The target is a DUF2845 domain-containing protein from Gammaproteobacteria, and the sequence used here may be only one domain of it. The binder is a helical minibinder of 86 residues. Structures and verdicts alike are computed, not measured: each label of better or worse rests on how a predicted structure scores at the interface.

Target sequence: MKALLLPLALCLPLAAHASSTLRCESGLVSLGDSSAKVFNQCGEPVSQDFIGFKEVGDEYGFRNEVKVEEWTYGPRNGMYYFLKFEGGRLSKISSKRGN

Starting binder, the first parent: QQQRLERQLRRFQRGMQNNVEEQQREFAEMEEEIREAEENGEGDSYEGRKLRYFLRQYQQMFARQLAQMQARYQEMAARVQQQQQQ

Predicted structure:
Amino acid sequence: MKALLLPLALCLPLAAHASSTLRCESGLVSLGDSSAKVFNQCGEPVSQDFIGFKEVGDEYGFRNEVKVEEWTYGPRNGMYYFLKFEGGRLSKISSKRGN
Amino acid sequence: QQQRLERQLRRFQRGMQNNVEEQQREFAEMEEEIREAEENGEGDSYEGRKLRYFLRQYQQMFARQLAQMQARYQEMAARVQQQQQQ
């Protein structure tokens, strides 16, 4: 009686990681920063994707349409960075290893 | 269905208008930085030229983004018109 031990060759896919800050050439950017500040600190992204508009409520109960877009930076040491903006404010920073 | 699509189109148009207005305010902020550099005698300095370069690139980036938004708007408008013909 011999149990076949299956080798688990886990080919883990490259995973995206989220963070609250990103160091750029000209400084640090954080969630909540304006798109103009991010552009000034990080420069022109390698790609810019318009995702759509989302409806948000303001503190007065009015509904507003805000732009959702994603900027891509990299590769930098094999890493790509994805910056999501909602209403001109940085709302998410994620990264993913290329190849 | 038809009324839902028409509301979505109107909301999209409003979003584009709001975004253009917001973007124009951001451009004005960058233009003010440039004006301040010129008033301080630094308009032709490295810092002044860098500010003008960044504004030009940022405006070009927005022009491309606006084209994407307009293309999406036209696609949505075509769907609304197609539904009206059914």

The site on the target mixes greasy and charged surface. Phe39, Phe50, Phe53 and Trp71 offer aromatic faces; Glu44, Glu65, Lys67 and Glu69 bring charge; Ser35, Ala36, Gln48 and Phe50 also have backbone groups open to hydrogen bonds. In each round below, changes are made to the current parent, which is replaced only by a better predicted binder.

Problem: F12L/Q65Y alters Phe12 on the binder's helix 1 and Gln65 on its helix 2. How does the pair compare with the parent?

Solution: It is a much poorer predicted binder, and the parent stays. Phe12 sits against target Phe50 and Phe53, while Gln65 touches Gln48 and hydrogen-bonds to Lys67 and Glu69. The model gives neither new side chain a dependable position. Perhaps Leu12, lacking an aromatic ring, suits the two phenylalanines less well.

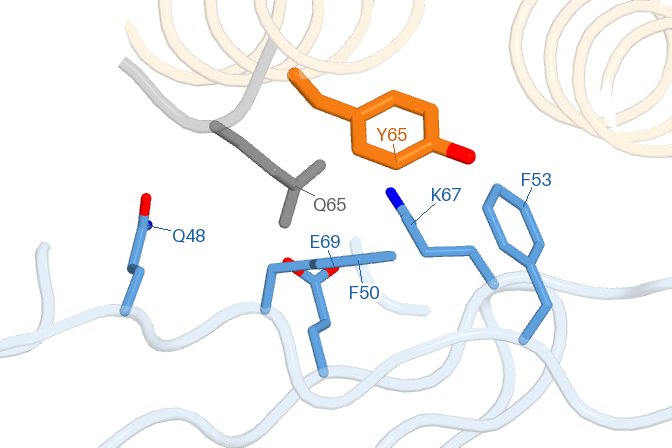
Close-up of Q65Y, with the old side chain gray, the new one orange, and target residues Gln48, Phe50, Phe53, Lys67 and Glu69 blue. Only one of the repeated predictions is pictured each time, with dashes for its possible hydrogen bonds; the text counts only contacts that most of the models share.

Problem: E22Q/M61L/Q65L changes Glu22 on helix 1 and Met61 and Gln65 on helix 2. What does the trio do?

Solution: It is predicted to strengthen binding, and becomes the parent. Leu61 keeps all of Met61's neighbors: Phe39, Pro45, Gln48 and Trp71. Leu65 gives up hydrogen bonds to Lys67 and Glu69 but still lies against both, and adds Phe50. Position 22 stays at the edge, near Gly87. A nonpolar side chain beside Phe50 is a plausible reason, though the three changes are not separated.

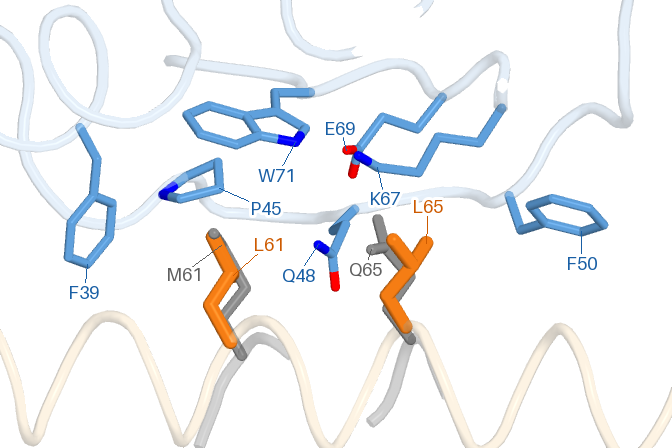
Close-up of M61L and Q65L beside target residues Phe39, Pro45, Gln48, Phe50, Lys67, Glu69 and Trp71.

Problem: R64Q/L65V alters two neighbors on helix 2, Arg64 and the new Leu65. Does the parent give way?

Solution: No, this is a large predicted loss. In the parent, Arg64 forms a salt bridge with target Glu44, and Leu65 rests on Gln48, Phe50, Lys67 and Glu69. The variant's placement is too uncertain to read contacts from. Neutral Gln64 cannot make that salt bridge, which may be part of the cost.

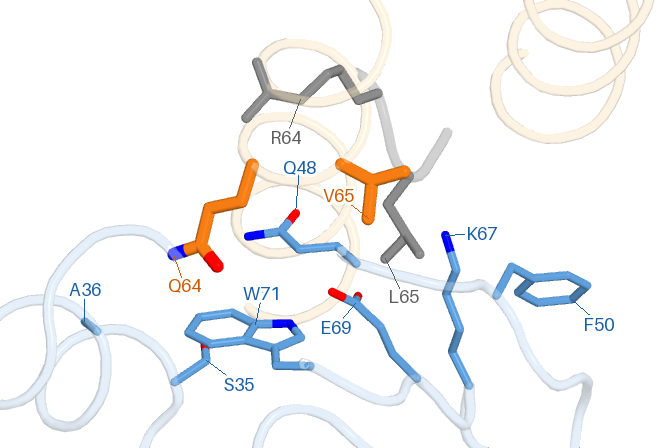
Close-up of L65V and R64Q beside target residues Ser35, Ala36, Gln48, Phe50, Lys67, Glu69 and Trp71.

Problem: E26T/F54A changes Glu26 on helix 1 and Phe54 on helix 2. Is the pair tolerated?

Solution: It is predicted to be very harmful, so the parent stays. Phe54 lies against target Phe39 and Asn40, and Ala54 only grazes them. Position 26 stays at the fringe of Ala36 either way. Elsewhere, Tyr58 gains Trp71 and Gln68 loses Asp49. The likeliest reason is that alanine is too small to fill the space phenylalanine occupies.

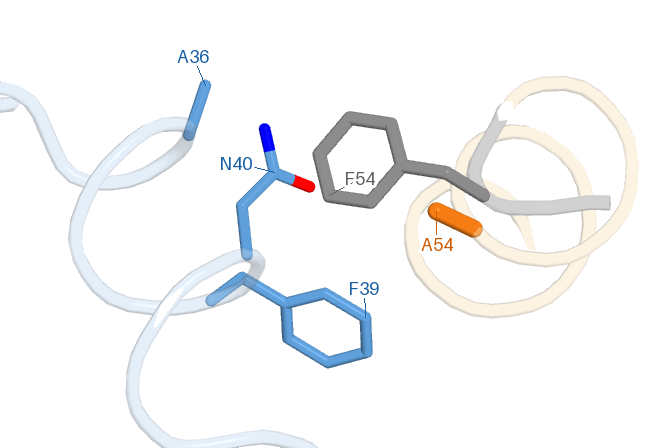
Close-up of F54A beside target residues Ala36, Phe39 and Asn40.

Problem: R11H/Y58H puts histidine at position 11 on helix 1 and at position 58 on helix 2. What follows?

Solution: Binding is predicted to weaken greatly, and the parent is kept. Arg11 has a salt bridge with target Glu65, whereas His11 hardly meets that residue. Tyr58 hydrogen-bonds to Ser35 and to the backbone of Ala36; His58 loses both bonds but still touches Ser35, Ala36 and Phe39. Losing the charge pairing at Glu65 may contribute.

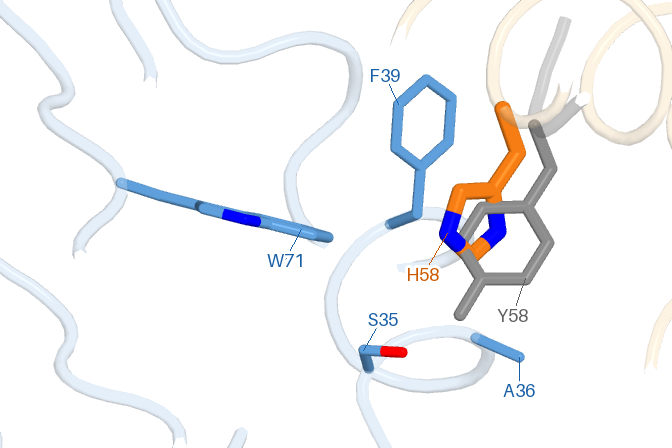
Close-up of Y58H beside target residues Ser35, Ala36, Phe39 and Trp71.

Problem: R11Y/Y58W returns to the same two positions with larger aromatic residues. How does this version fare?

Solution: It is a far poorer predicted binder, and the parent remains. Tyr11 still touches target Glu65 but has no salt bridge. Trp58 keeps Ser35, Ala36 and Phe39 and adds Trp71, without Tyr58's hydrogen bonds. The whole pose shifts, and Leu65 loses Gln48. Trp58's bulk may help push the binder out of place, but the pair cannot be untangled.

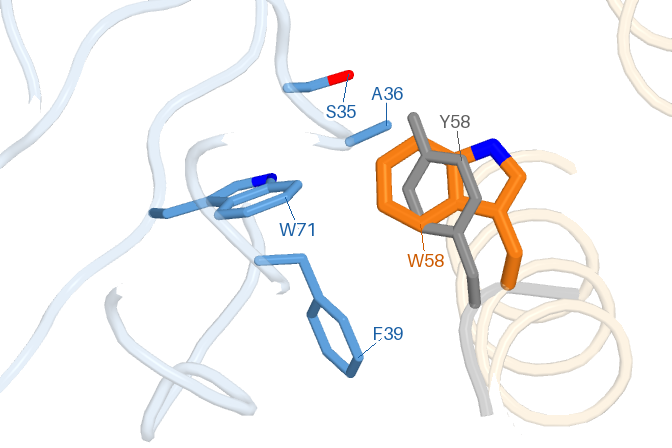
Close-up of Y58W beside target residues Ser35, Ala36, Phe39 and Trp71.

Problem: F12M/R64I changes Phe12 on helix 1 and Arg64 on helix 2. Can nonpolar, non-aromatic side chains serve at both?

Solution: The prediction says no: a large predicted loss, with the parent unchanged. Phe12's partners are target Phe50 and Phe53, and Arg64's is Glu44. Neither replacement is placed reliably, so no new contacts can be described. Isoleucine has no charge to offer Glu44, one likely weakness.

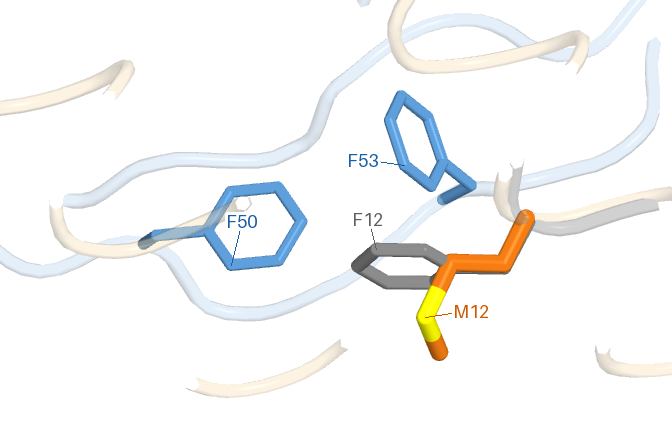
F12M laid onto the earlier design's pose, beside target residues Phe50 and Phe53.

Problem: Q57M/Q68K changes two glutamines on helix 2. Does the parent hold?

Solution: It does; the pair is predicted to be harmful. Met57 keeps Gln57's contact with target Phe39. Gln68 hydrogen-bonds to the backbone of Gln48 and Phe50 and touches Asp49 and Phe50, while Lys68 keeps only the bond to Gln48's backbone. Perhaps that single bond does not make up for the contacts given up.

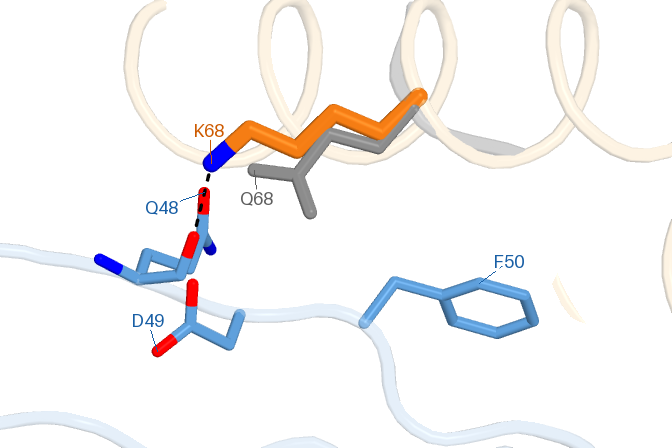
Close-up of Q68K beside target residues Gln48, Asp49 and Phe50.

Problem: Q68W/R72K places tryptophan at position 68 and lysine at position 72, both on helix 2. What is the result?

Solution: This is a much poorer predicted binder, and the parent stays. Besides Gln68's contacts, the parent has Arg72 hydrogen-bonding to the backbone of target Phe50 and Ile51. The model settles on no trustworthy arrangement for the variant. Tryptophan is much bulkier than glutamine and may not fit there.

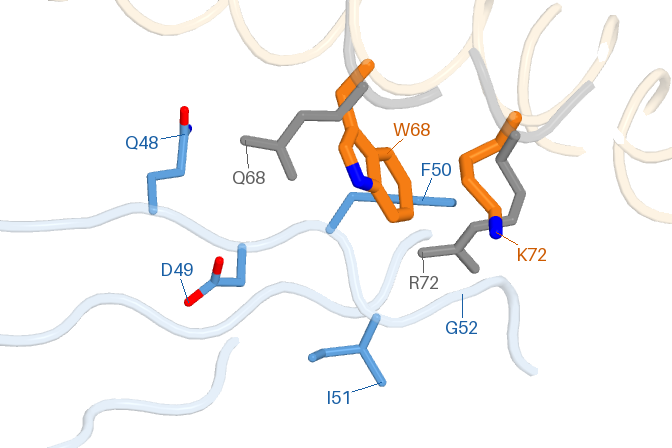
Q68W and R72K laid onto the earlier design's pose, beside target residues Gln48, Asp49, Phe50, Ile51 and Gly52.

Problem: N19D/L61N changes Asn19 on helix 1 and Leu61 on helix 2. Do these polar choices help?

Solution: They are a predicted loss, so the parent is kept. Asp19 gains a salt bridge with target Lys67. Asn61 gains a hydrogen bond to Gln48 but loses Pro45 and Trp71, keeping Phe39. A polar side chain is probably a poor match for this greasy pocket, and the added salt bridge does not rescue the pair.

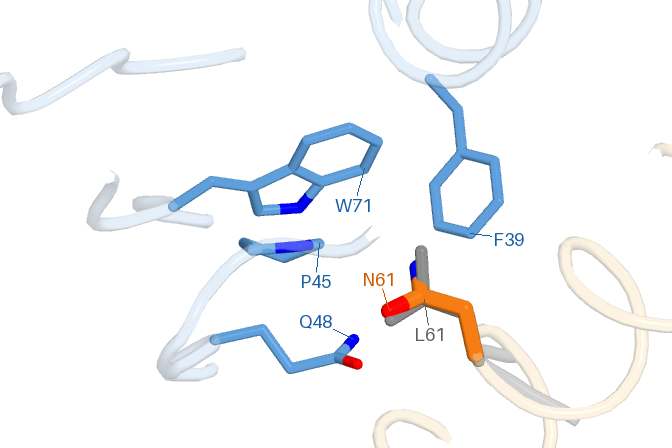
Close-up of L61N beside target residues Phe39, Pro45, Gln48 and Trp71.

Problem: N19A/Y58F trims Asn19 on helix 1 to alanine and removes the hydroxyl from Tyr58 on helix 2. Where does this lead?

Solution: To a predicted gain and a new parent. Ala19 still touches target Lys67. Phe58 loses the hydrogen bonds to Ser35 and Ala36, keeps its packing there and on Phe39, and adds Trp71. Elsewhere, Asn18 bonds to Glu65's backbone and Glu26 to Ser35, while Gln22 settles on Gly87. Phenylalanine may suit the aromatic neighbors, but Trp58 also reached Trp71 in a losing pair, so that contact alone is not enough.

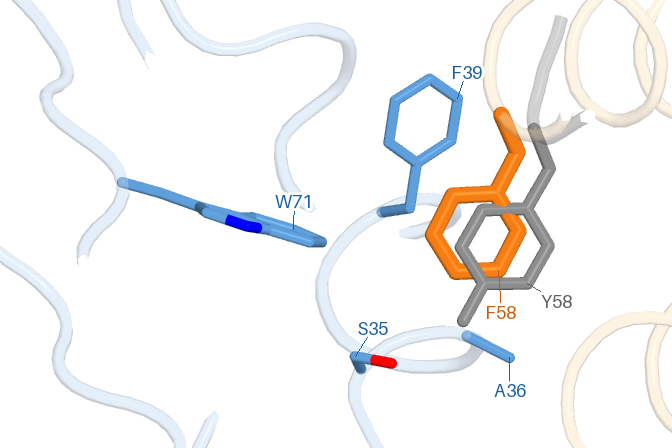
Close-up of Y58F beside target residues Ser35, Ala36, Phe39 and Trp71.

Problem: Q22H/M69N changes Gln22 on helix 1 and Met69 on helix 2. Is either side chain replaceable here?

Solution: Not in this combination, which is predicted to weaken binding severely; the parent stays. Gln22 hydrogen-bonds to target Lys67 and touches Gly87, and Met69 lies on Phe50 and Phe53. The new contacts cannot be read with any confidence. Polar Asn69 is likely a poor partner for two phenylalanines.

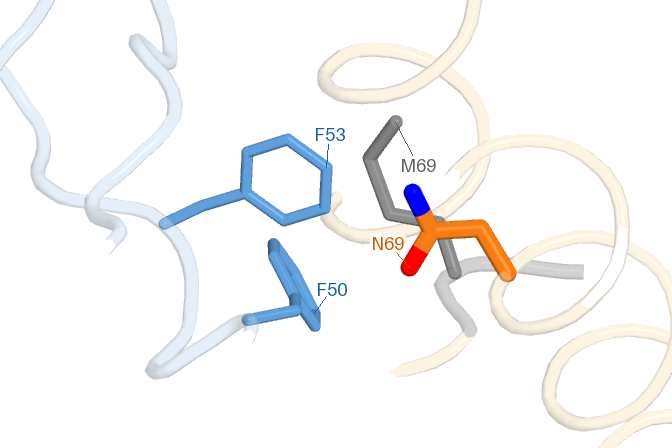
M69N laid onto the earlier design's pose, beside target residues Phe50 and Phe53.

Problem: F54V/Q57N/R64K makes three milder substitutions along helix 2. How much do they matter?

Solution: Very little: the trio is predicted to be harmless, and with no gain the parent stays. Val54 keeps target Phe39 and Asn40 but loses Gly43. Asn57 still touches Phe39. Lys64 forms a salt bridge with Glu44, where the parent's Arg64 only brushes Gln48. Each replacement broadly keeps the old character, which may be why little changes.

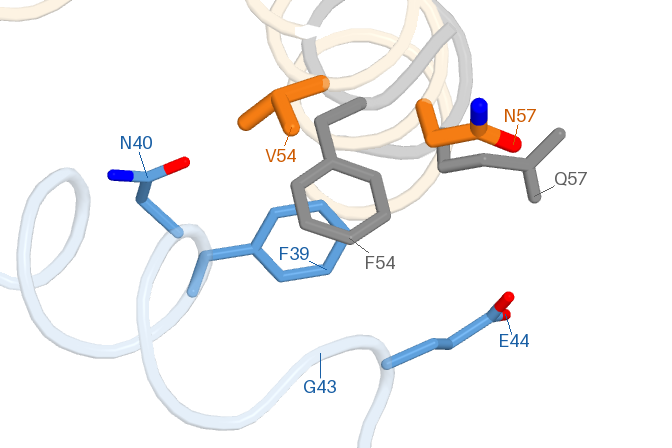
Close-up of F54V and Q57N beside target residues Phe39, Asn40, Gly43 and Glu44.

Problem: Q68R/Q82A changes Gln68 and, further along helix 2, Gln82. What comes of it?

Solution: A better predicted binder, which becomes the parent. Arg68 bonds to both the backbone and side chain of target Gln48, but loses Phe50. Asn18 gains a bond to Asn64; the backbones of Leu61 and Leu65 lose bonds to Gln48, and Leu65 loses Glu69. Position 82 has no lasting target contact before or after. The second bond to Gln48 may help, though no variant tests Arg68 alone.

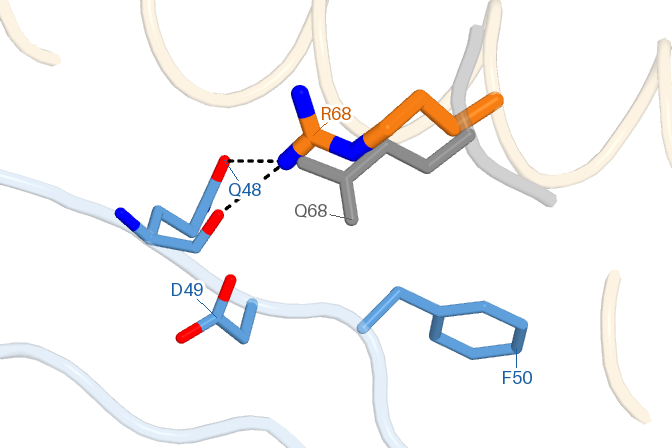
Close-up of Q68R beside target residues Gln48, Asp49 and Phe50.

Problem: R11Y/G15R/F58G changes Arg11 and Gly15 on helix 1 and Phe58 on helix 2. Does the interface survive?

Solution: It is predicted to suffer badly, and the parent remains. Arg11 touches target Glu65, Gly15 lies near Phe53 and Glu65, and Phe58 packs against Ser35, Ala36, Phe39 and Trp71. The variant has no dependable pose. Glycine has no side chain to replace Phe58's ring, a likely part of the loss.

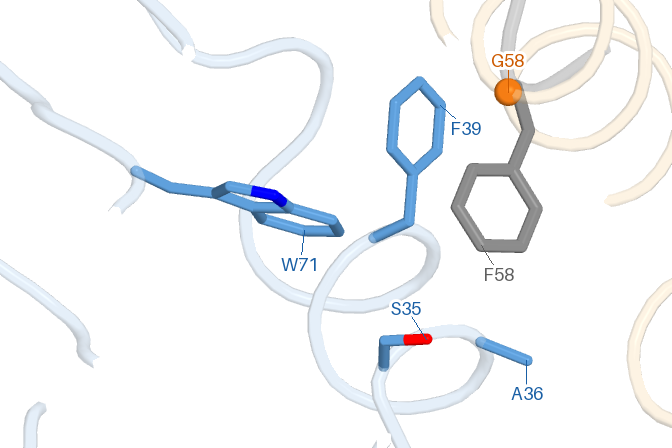
F58G laid onto the earlier design's pose, beside target residues Ser35, Ala36, Phe39 and Trp71.

Problem: Q60R/R79E changes the charge at two helix 2 positions. Does the target notice?

Solution: Hardly; the pair is predicted to be neutral, and the parent stays. Neither position has a steady target contact, before or after, which probably explains the small effect.

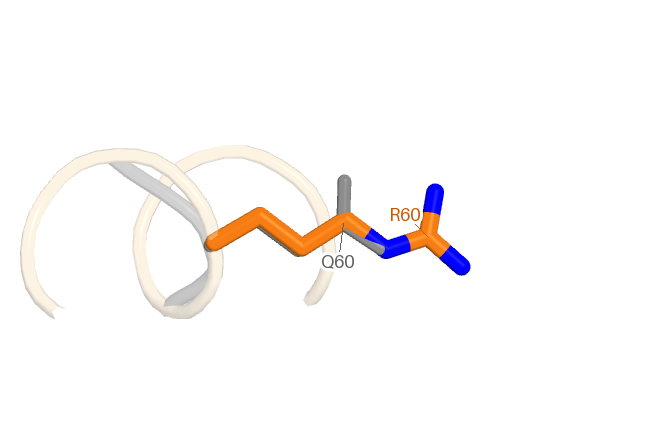
Close-up of Q60R, with no target residue near enough to be drawn.

Problem: F12Q/Q23M/L65F changes Phe12 and Gln23 on helix 1 and Leu65 on helix 2. How does it compare?

Solution: It is a large predicted loss, and the parent stands. Phe12 packs on target Phe50 and Phe53, Gln23 skims Lys67, and Leu65 covers Gln48, Phe50 and Lys67. The new side chains cannot be located with confidence. Gln12 puts a polar group where an aromatic one faces two phenylalanines, a probable handicap.

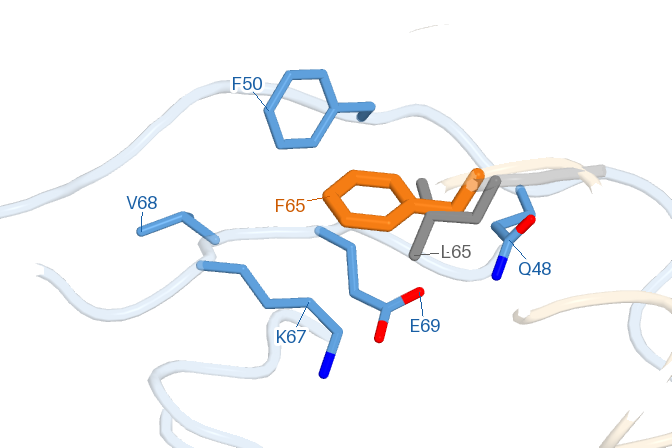
L65F laid onto the earlier design's pose, beside target residues Gln48, Phe50, Lys67, Val68 and Glu69.

The best design is therefore the parent set by Q68R/Q82A, which also carries E22Q/M61L/Q65L and N19A/Y58F. It is a far better predicted binder than the start, with a confidently modelled interface.

Final binder: QQQRLERQLRRFQRGMQNAVEQQQREFAEMEEEIREAEENGEGDSYEGRKLRYFLRQFQQLFARLLARMQARYQEMAARVQAQQQQ

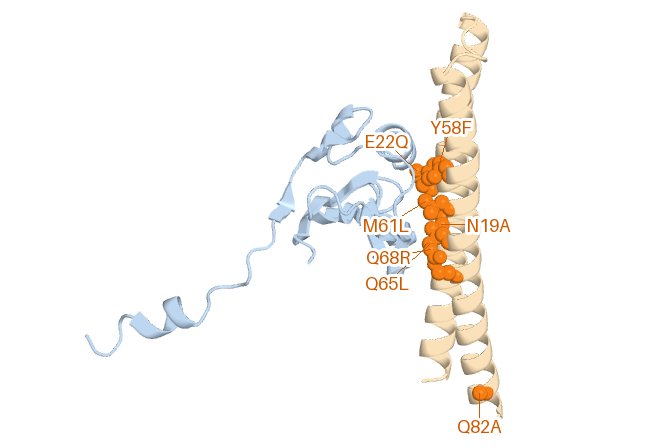
The whole final complex, target pale blue and binder pale orange, with the side chains that differ from the start as orange spheres.

What does this target want from a binder? The predictions favor a greasy core on two helices. Phe12 and Met69 cover target Phe50 and Phe53, and every replacement tried at either position sits in a losing set. Leucine is favored at 61 and 65; valine, phenylalanine and tyrosine at 65 all appear in losing sets. Phenylalanine is favored at 58, against Phe39 and Trp71, over histidine, tryptophan or glycine. Position 54 seems to accept valine, but alanine looks too small.

Around that core, the predictions favor positive charge at 11, near Glu65, and at 64, near Glu44, where lysine appears to stand in for arginine. Arginine at 68 looks better than lysine or tryptophan for reaching Gln48. What to avoid is polar side chains in the core and loss of charge at 11 or 64. Positions 60 and 79, away from the target, seem free to vary. Because changes came in sets, each of these lessons is a lean, not a proof.